Scientist: The target is the DNA-binding transcriptional regulator ModE from Comamonas.

Target sequence: MSNTPSRSNLASPEVKLRMRVMAGDIIAIGPGKIELLETINETKSIAAAAKSLGMSYRRAWLLVDGVNHALNKPAVITSTGGSHGGGTELTETGHLVIALYRRIEQHALRACKADLDKLVALVHSS

Starting minibinder: MSEIEKEVEKLMEEVSKESSKDDTPKMVVEHIKFRAKNIKDPEVLKNFYYSAKELLKEVLKELKQ

Here is the predicted structure of the unmutated complex.
């Protein structure tokens, strides 16, 4: 029982599934890009989304353009008329990408629950 | 389209002129040029130019500080 204090330094284990859709060496869709798209949907601004996620505007802009480039149709568009850098919106494709990514994630977690529980139990052998 | 394209080209020229001290802004300009050549849909290209204009304005602001 000499290691009881070490238990207070460990958070409960959890599984994070991090799926990536690759196009050659480029990550077309991944968890970071999904989080960025979700945040843009909330803020309607790449600059505000970047601030919320703790990244520079320049980096966020390039990530968004990378997603748009990798897809058959853009996920994010900017038009005139917005007061904060021209009305940034997710497209139908952007919403679908998020929805499919999150649905696949949930299906995988559900389908693999027994094995995931066993794997998590190996992390906690106290 | 022609109006927003001209605005973006002017901003890219200004960023390029101001960027002698830092080549990261030049990489932004080259990226925008590359993407603009590869977007076929005119409506998508117009939306890209509006987004690029906002980035270039921010880059130029940072360069002049």

All structures and binding outcomes here are computed predictions, not measurements.

The first trial mutates the binder with Thr24→Glu/Tyr50→Ile. Thr24, in helix 2, rests against target Arg58, and Tyr50, in helix 3, lies along target Thr78, Ser79 and Thr80. What happens?

Colleague: The model finds binding more likely, so this becomes the working design. Glu24 forms a salt bridge with Arg58, and Ile50 still touches Ser79 and Thr80. Binder Ile32 and Val59 now reach target Trp61 and Arg58, respectively. Charge pairing plausibly helps, though neither mutation is tested alone.

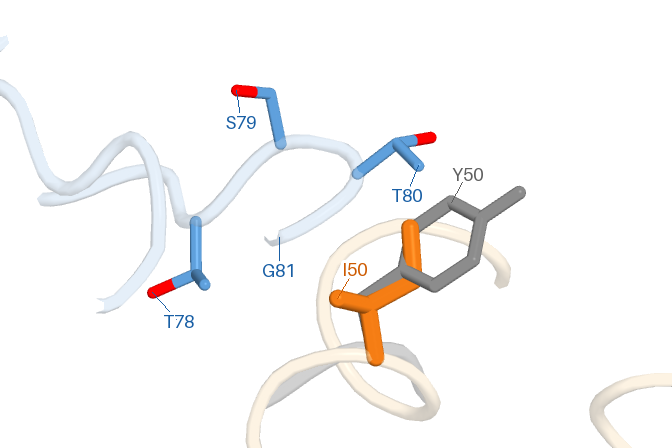
Tyr50→Ile beside target Thr78, Ser79 and Thr80, with the old side chain gray, the new one orange and target residues blue. Each close-up shows one of several predicted models, with close polar atoms joined by dashes; the description keeps to bonds found in a majority of the models.

Scientist: What about Met27→Tyr/Val28→Ile/Glu54→Gln? In helix 2, Met27 has no lasting contact and Val28 grazes target Arg58. In helix 3, Glu54 brushes target Tyr57.

Colleague: This version is more likely to bind, by the model, and all three mutations join the working design. Tyr27 meets target Leu62, Ile28 settles against Arg58, and Gln54 only skims target Tyr57 and Thr78. Binder Glu24 also packs against Arg58. The larger helix 2 side chains may fill the interface better, but the credit cannot be divided.

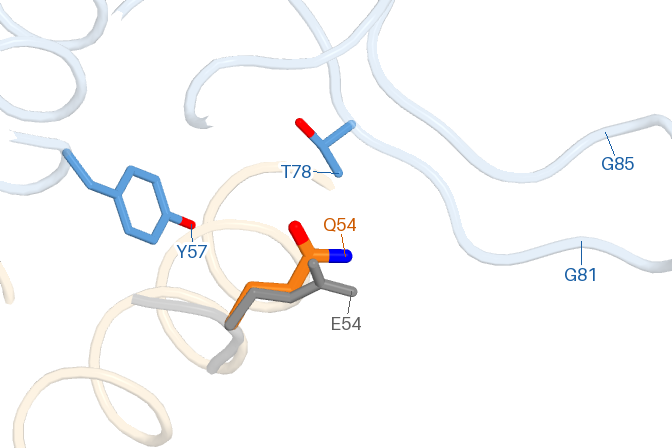
Glu54→Gln near target Tyr57 and Thr78.

Scientist: Binder Glu62, in helix 3, forms a salt bridge with target Arg58. How does Glu62→Ala fare?

Colleague: Predicted binding becomes far less likely. Alanine makes no stable contact, and binder Ile32 loses target Trp61. Arg58 apparently needs this acidic partner even with Glu24 present.

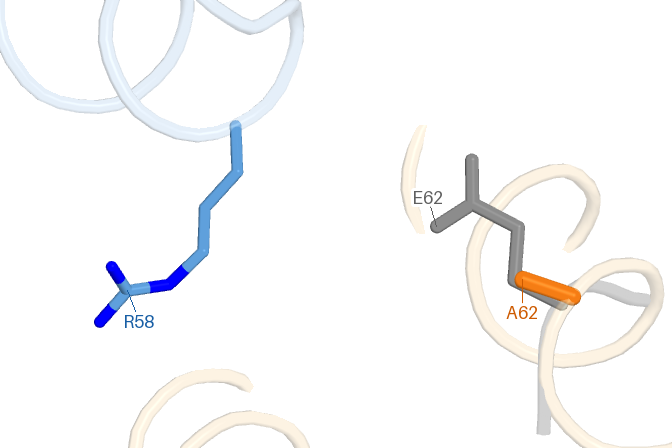
Glu62→Ala near target Arg58.

Scientist: And Arg35→Tyr, in helix 2? The arginine lies against target Asp65 and His69, with a salt bridge to the former and a hydrogen bond to the latter.

Colleague: The model rates it far less likely to bind and cannot place it reliably. Tyrosine lacks the positive charge, which probably matters beside Asp65.

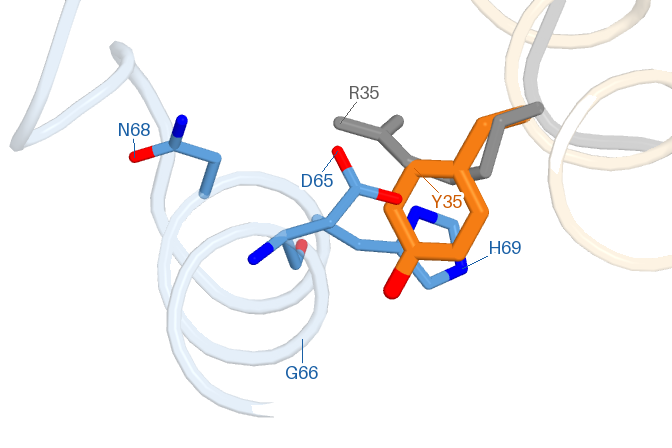
Arg35→Tyr laid onto the working design's pose, near target Asp65 and His69.

Scientist: Arg35→Ala/Glu62→Ala changes the binder's partners for target Asp65 and Arg58 together. What follows?

Colleague: Binding is much less likely in the prediction, with no dependable placement. Neither alanine can form a salt bridge, but Glu62→Ala is already costly alone, so the share due to Arg35→Ala is unclear.

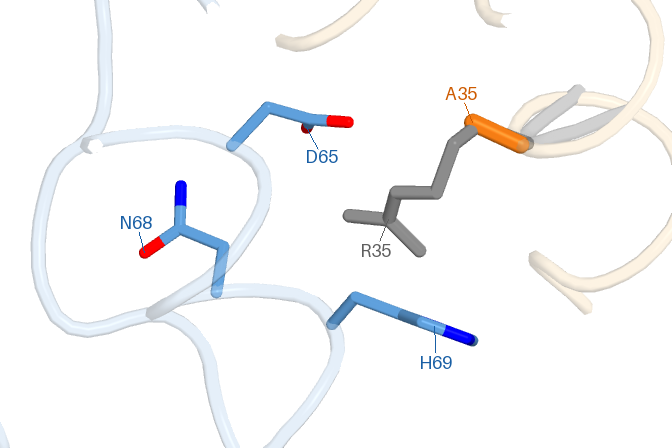
Arg35→Ala overlaid on the working design's pose, near target Asp65 and His69.

Scientist: Binder Asn47, in helix 3, touches Ile77 on a target strand. What does Asn47→Leu do?

Colleague: It leaves the design far less likely to bind, by the model. Leucine still touches Ile77, but binder Ile32 loses target Trp61 and binder Ile50 loses target Ser79. The binder may shift slightly; the local contact doesn't explain so large a drop.

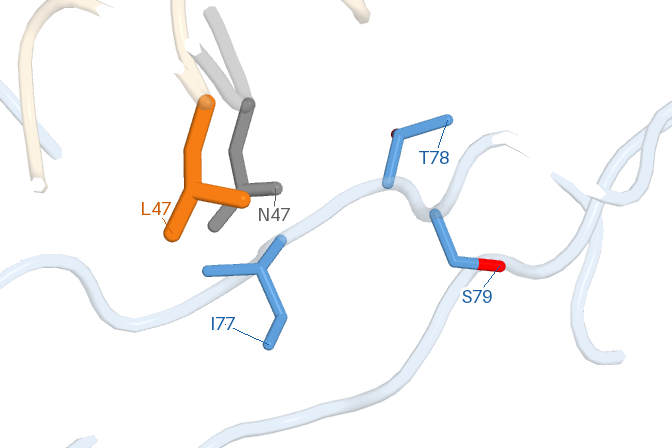
Asn47→Leu beside target Ile77, Thr78 and Ser79.

Scientist: How about Leu55→Glu? This helix 3 leucine nestles among target Tyr57, Arg58 and Trp61.

Colleague: The modelled likelihood of binding falls sharply, and the binder's position is uncertain. Despite the nearby arginine, burying a charge against aromatic rings is probably a poor substitute for hydrophobic packing.

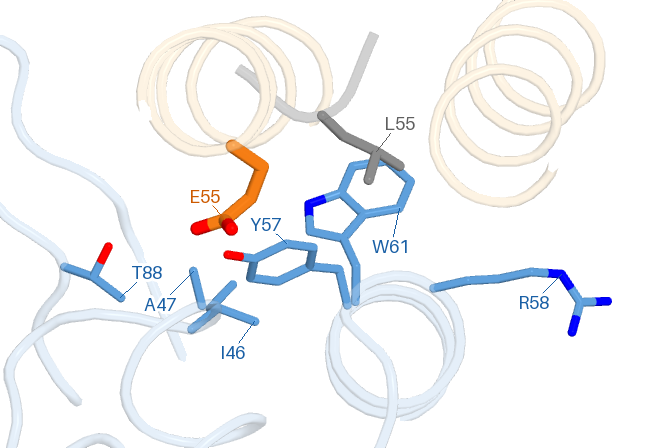
Leu55→Glu among target Tyr57, Arg58 and Trp61.

Scientist: Binder His31, in helix 2, contacts target Trp61 and Leu62 and hydrogen-bonds to target Asp65. What comes of His31→Phe?

Colleague: By the model, it is far less likely to bind. Phenylalanine touches the same residues but cannot make the hydrogen bond, a likely reason for the drop. Binder Ile32 also loses Trp61, and binder Phe48 loses Asp65.

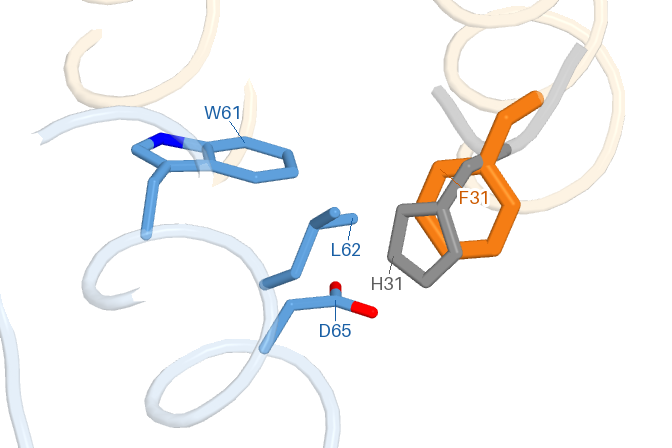
His31→Phe beside target Trp61, Leu62 and Asp65.

Scientist: Next is Arg35→Tyr/Ala52→Val/Glu58→Leu. Arg35 pairs with target Asp65, while in binder helix 3, Ala52 grazes target Trp61 and Glu58 leans on target Tyr57.

Colleague: Binding comes out far less likely, and the model settles on no clear arrangement. Arg35→Tyr could account for that alone, so this says little about the other mutations.

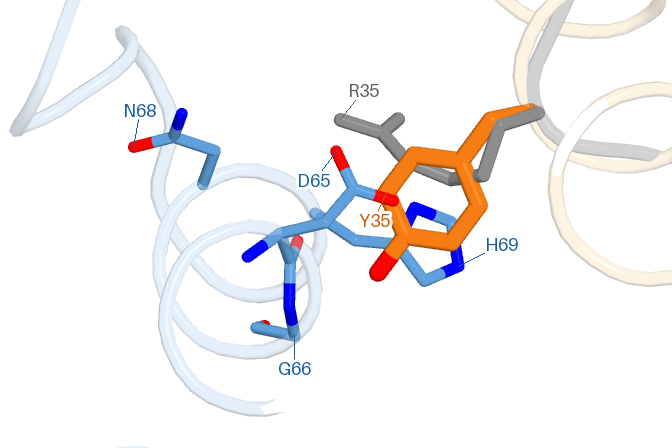
Arg35→Tyr superimposed on the working design's pose, near target Asp65, Asn68 and His69.

Scientist: And Ile50→Val? In the working design, Ile50 lies along target Thr78, Ser79 and Thr80.

Colleague: The predicted chance of binding is about the same, and Ile50 stays. Valine keeps those contacts, suggesting that a smaller branched side chain suffices.

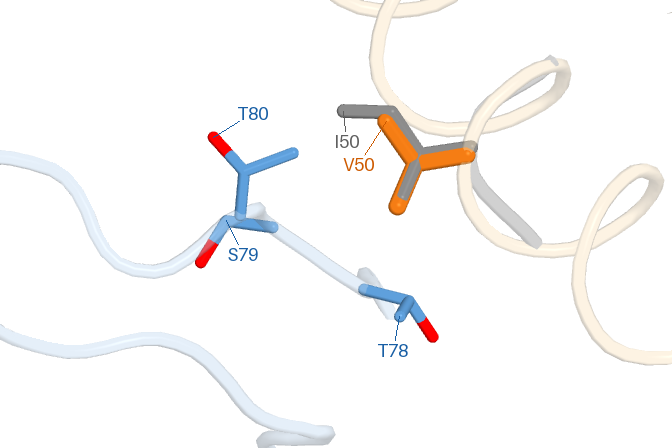
Ile50→Val beside target Thr78, Ser79 and Thr80.

Scientist: What of Pro25→Tyr/Ala52→Tyr? Pro25, early in helix 2, just reaches target Arg58, and Ala52 lightly touches target Trp61.

Colleague: The pair is much less likely to bind, by the model, with no trustworthy contacts to inspect. Either bulky ring might crowd the interface or disturb the binder's fold.

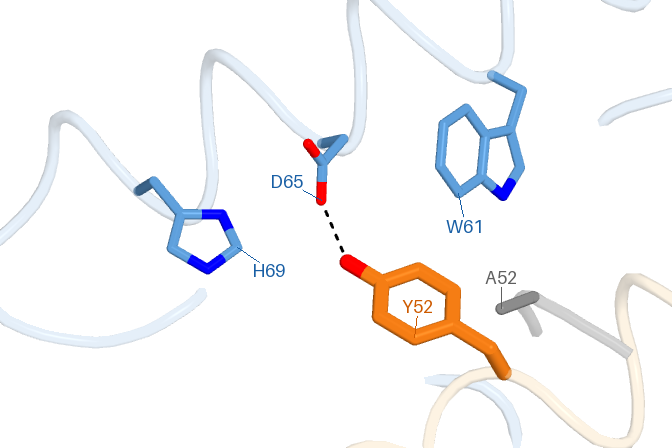
Ala52→Tyr near target Trp61, Asp65 and His69.

Scientist: Then there is Glu24→Trp/Asn47→Leu/Glu62→Asp. Both glutamates form salt bridges with target Arg58, and Asn47 touches target Ile77.

Colleague: The model considers binding far less likely. Trp24 touches Arg58 without a salt bridge, Asp62 keeps its bridge, and Leu47 stays on Ile77. Binder Ile28, Ile32 and Phe48 lose target Arg58, Trp61 and Asp65, respectively. The lost charge may contribute, but Asn47→Leu is damaging by itself.

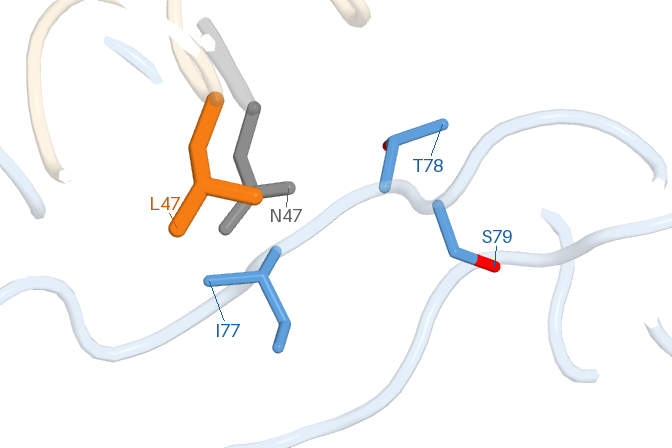
Asn47→Leu near target Ile77, Thr78 and Ser79.

Scientist: How does Leu55→Trp do, where leucine sits against target Tyr57, Arg58 and Trp61?

Colleague: It is predicted to be far less likely to bind, and its placement is unresolved. Tryptophan is probably too bulky. Taken with the glutamate trial, this suggests that both size and hydrophobicity matter here.

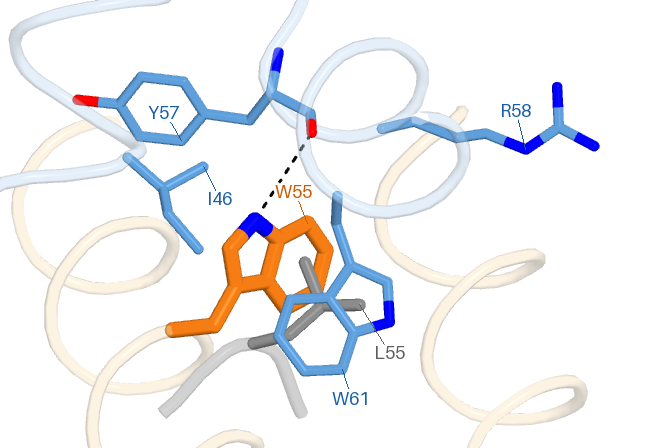
Leu55→Trp among target Tyr57, Arg58 and Trp61.

Scientist: And Arg35→His, at the contact with target Asp65 and His69?

Colleague: Binding is again far less likely in the model, which offers no convincing complex. Histidine is shorter and mostly neutral, so like tyrosine and alanine it presumably cannot replace the salt bridge.

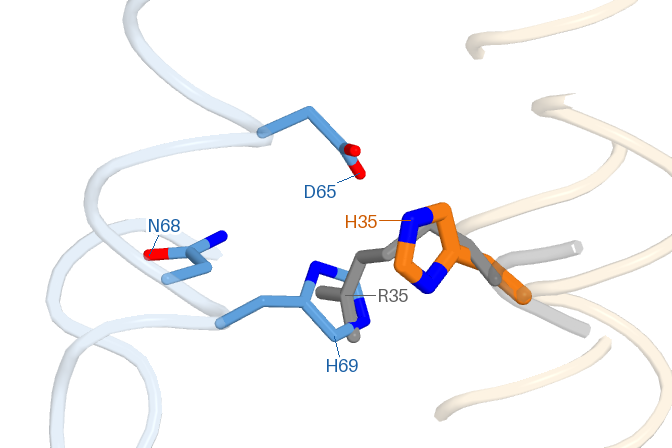
Arg35→His near target Asp65 and His69.

Scientist: What about Ile28→Gln/Val44→Leu/Ala52→Leu? Ile28 contacts target Arg58, Val44 in helix 3 meets Pro74 in a target loop, and Ala52 skims target Trp61.

Colleague: Together they make predicted binding far less likely and leave the geometry in doubt. Added polarity at 28 or added bulk at 44 or 52 could be responsible.

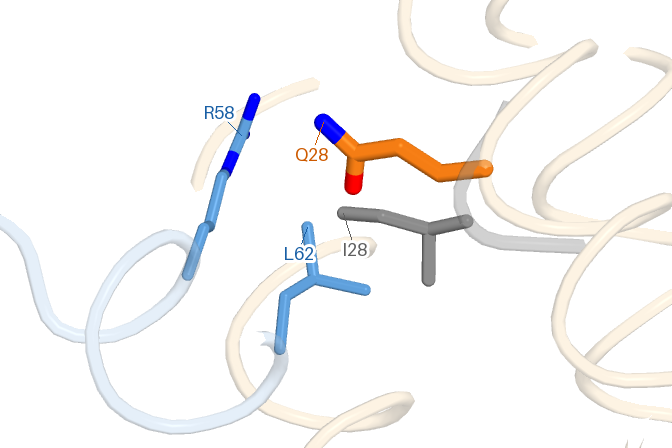
Ile28→Gln laid onto the working design's pose, near target Arg58 and Leu62.

Scientist: Consider Arg35→Ala/Ser51→Gly. Arg35 bridges to target Asp65. Ser51, in helix 3, touches target Thr78 and makes hydrogen bonds with target Trp61, including through the backbone.

Colleague: This design is much less likely to bind, by the model, and has no reliable pose. Glycine removes the hydroxyl and may loosen the helix, but losing Arg35 could be enough.

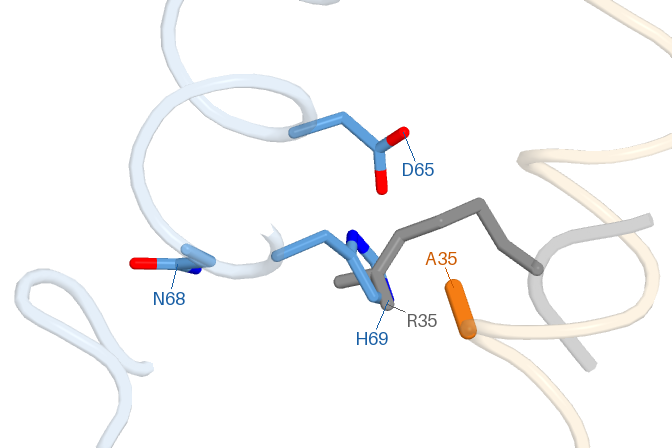
Arg35→Ala near target Asp65, Asn68 and His69.

Scientist: What does Pro25→Ala do? The proline only brushes target Arg58.

Colleague: The model makes it more likely to bind, and it enters the working design. Alanine also only brushes Arg58, but Asp22, in the adjacent binder loop, gains a salt bridge to it. Replacing proline with a small residue, unlike the earlier tyrosine, may let the backbone adjust without crowding.

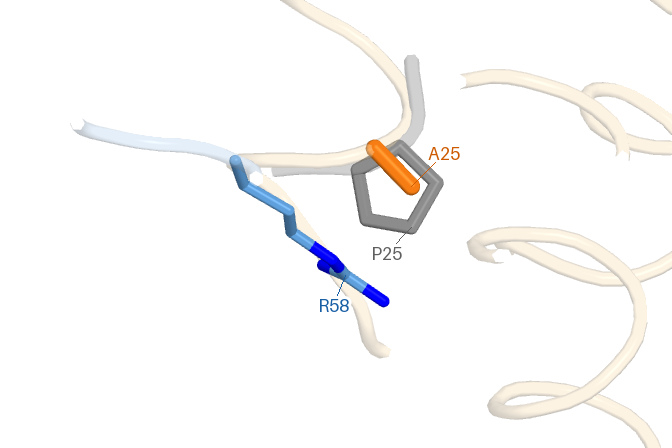
Pro25→Ala near target Arg58.

Scientist: Which design is best overall?

Colleague: The one carrying Thr24→Glu/Pro25→Ala/Met27→Tyr/Val28→Ile/Tyr50→Ile/Glu54→Gln. By the model, it is far more likely to bind than the start, and its interface is confidently predicted.

Final sequence: MSEIEKEVEKLMEEVSKESSKDDEAKYIVEHIKFRAKNIKDPEVLKNFYISAKQLLKEVLKELKQ

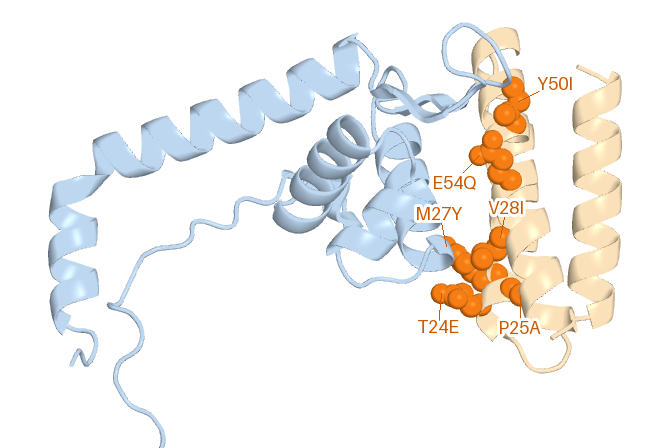
The final complex, with the target pale blue, the binder pale orange and side chains that differ from the start as orange spheres.

Scientist: What does this target want from a binder?

Colleague: The predictions favor acidic residues at binder positions 22, 24 and 62 around target Arg58. Target Asp65 is best served by binder Arg35 for a salt bridge and His31 for a hydrogen bond. Between these sites, target Trp61 takes hydrophobic packing from binder Ile32, Phe48 and Leu55, plus hydrogen bonding from Ser51. Elsewhere on the binder, the predictions favor alanine at 25, asparagine at 47, and isoleucine or valine at 50, while Tyr27 and Ile28 are supported only as part of a group.

They disfavor removing the charge at 35 or 62, putting phenylalanine at 31 or leucine at 47, and placing a charge or large ring at 55. Enlarging Ala52 also looks risky, though it is never tried alone.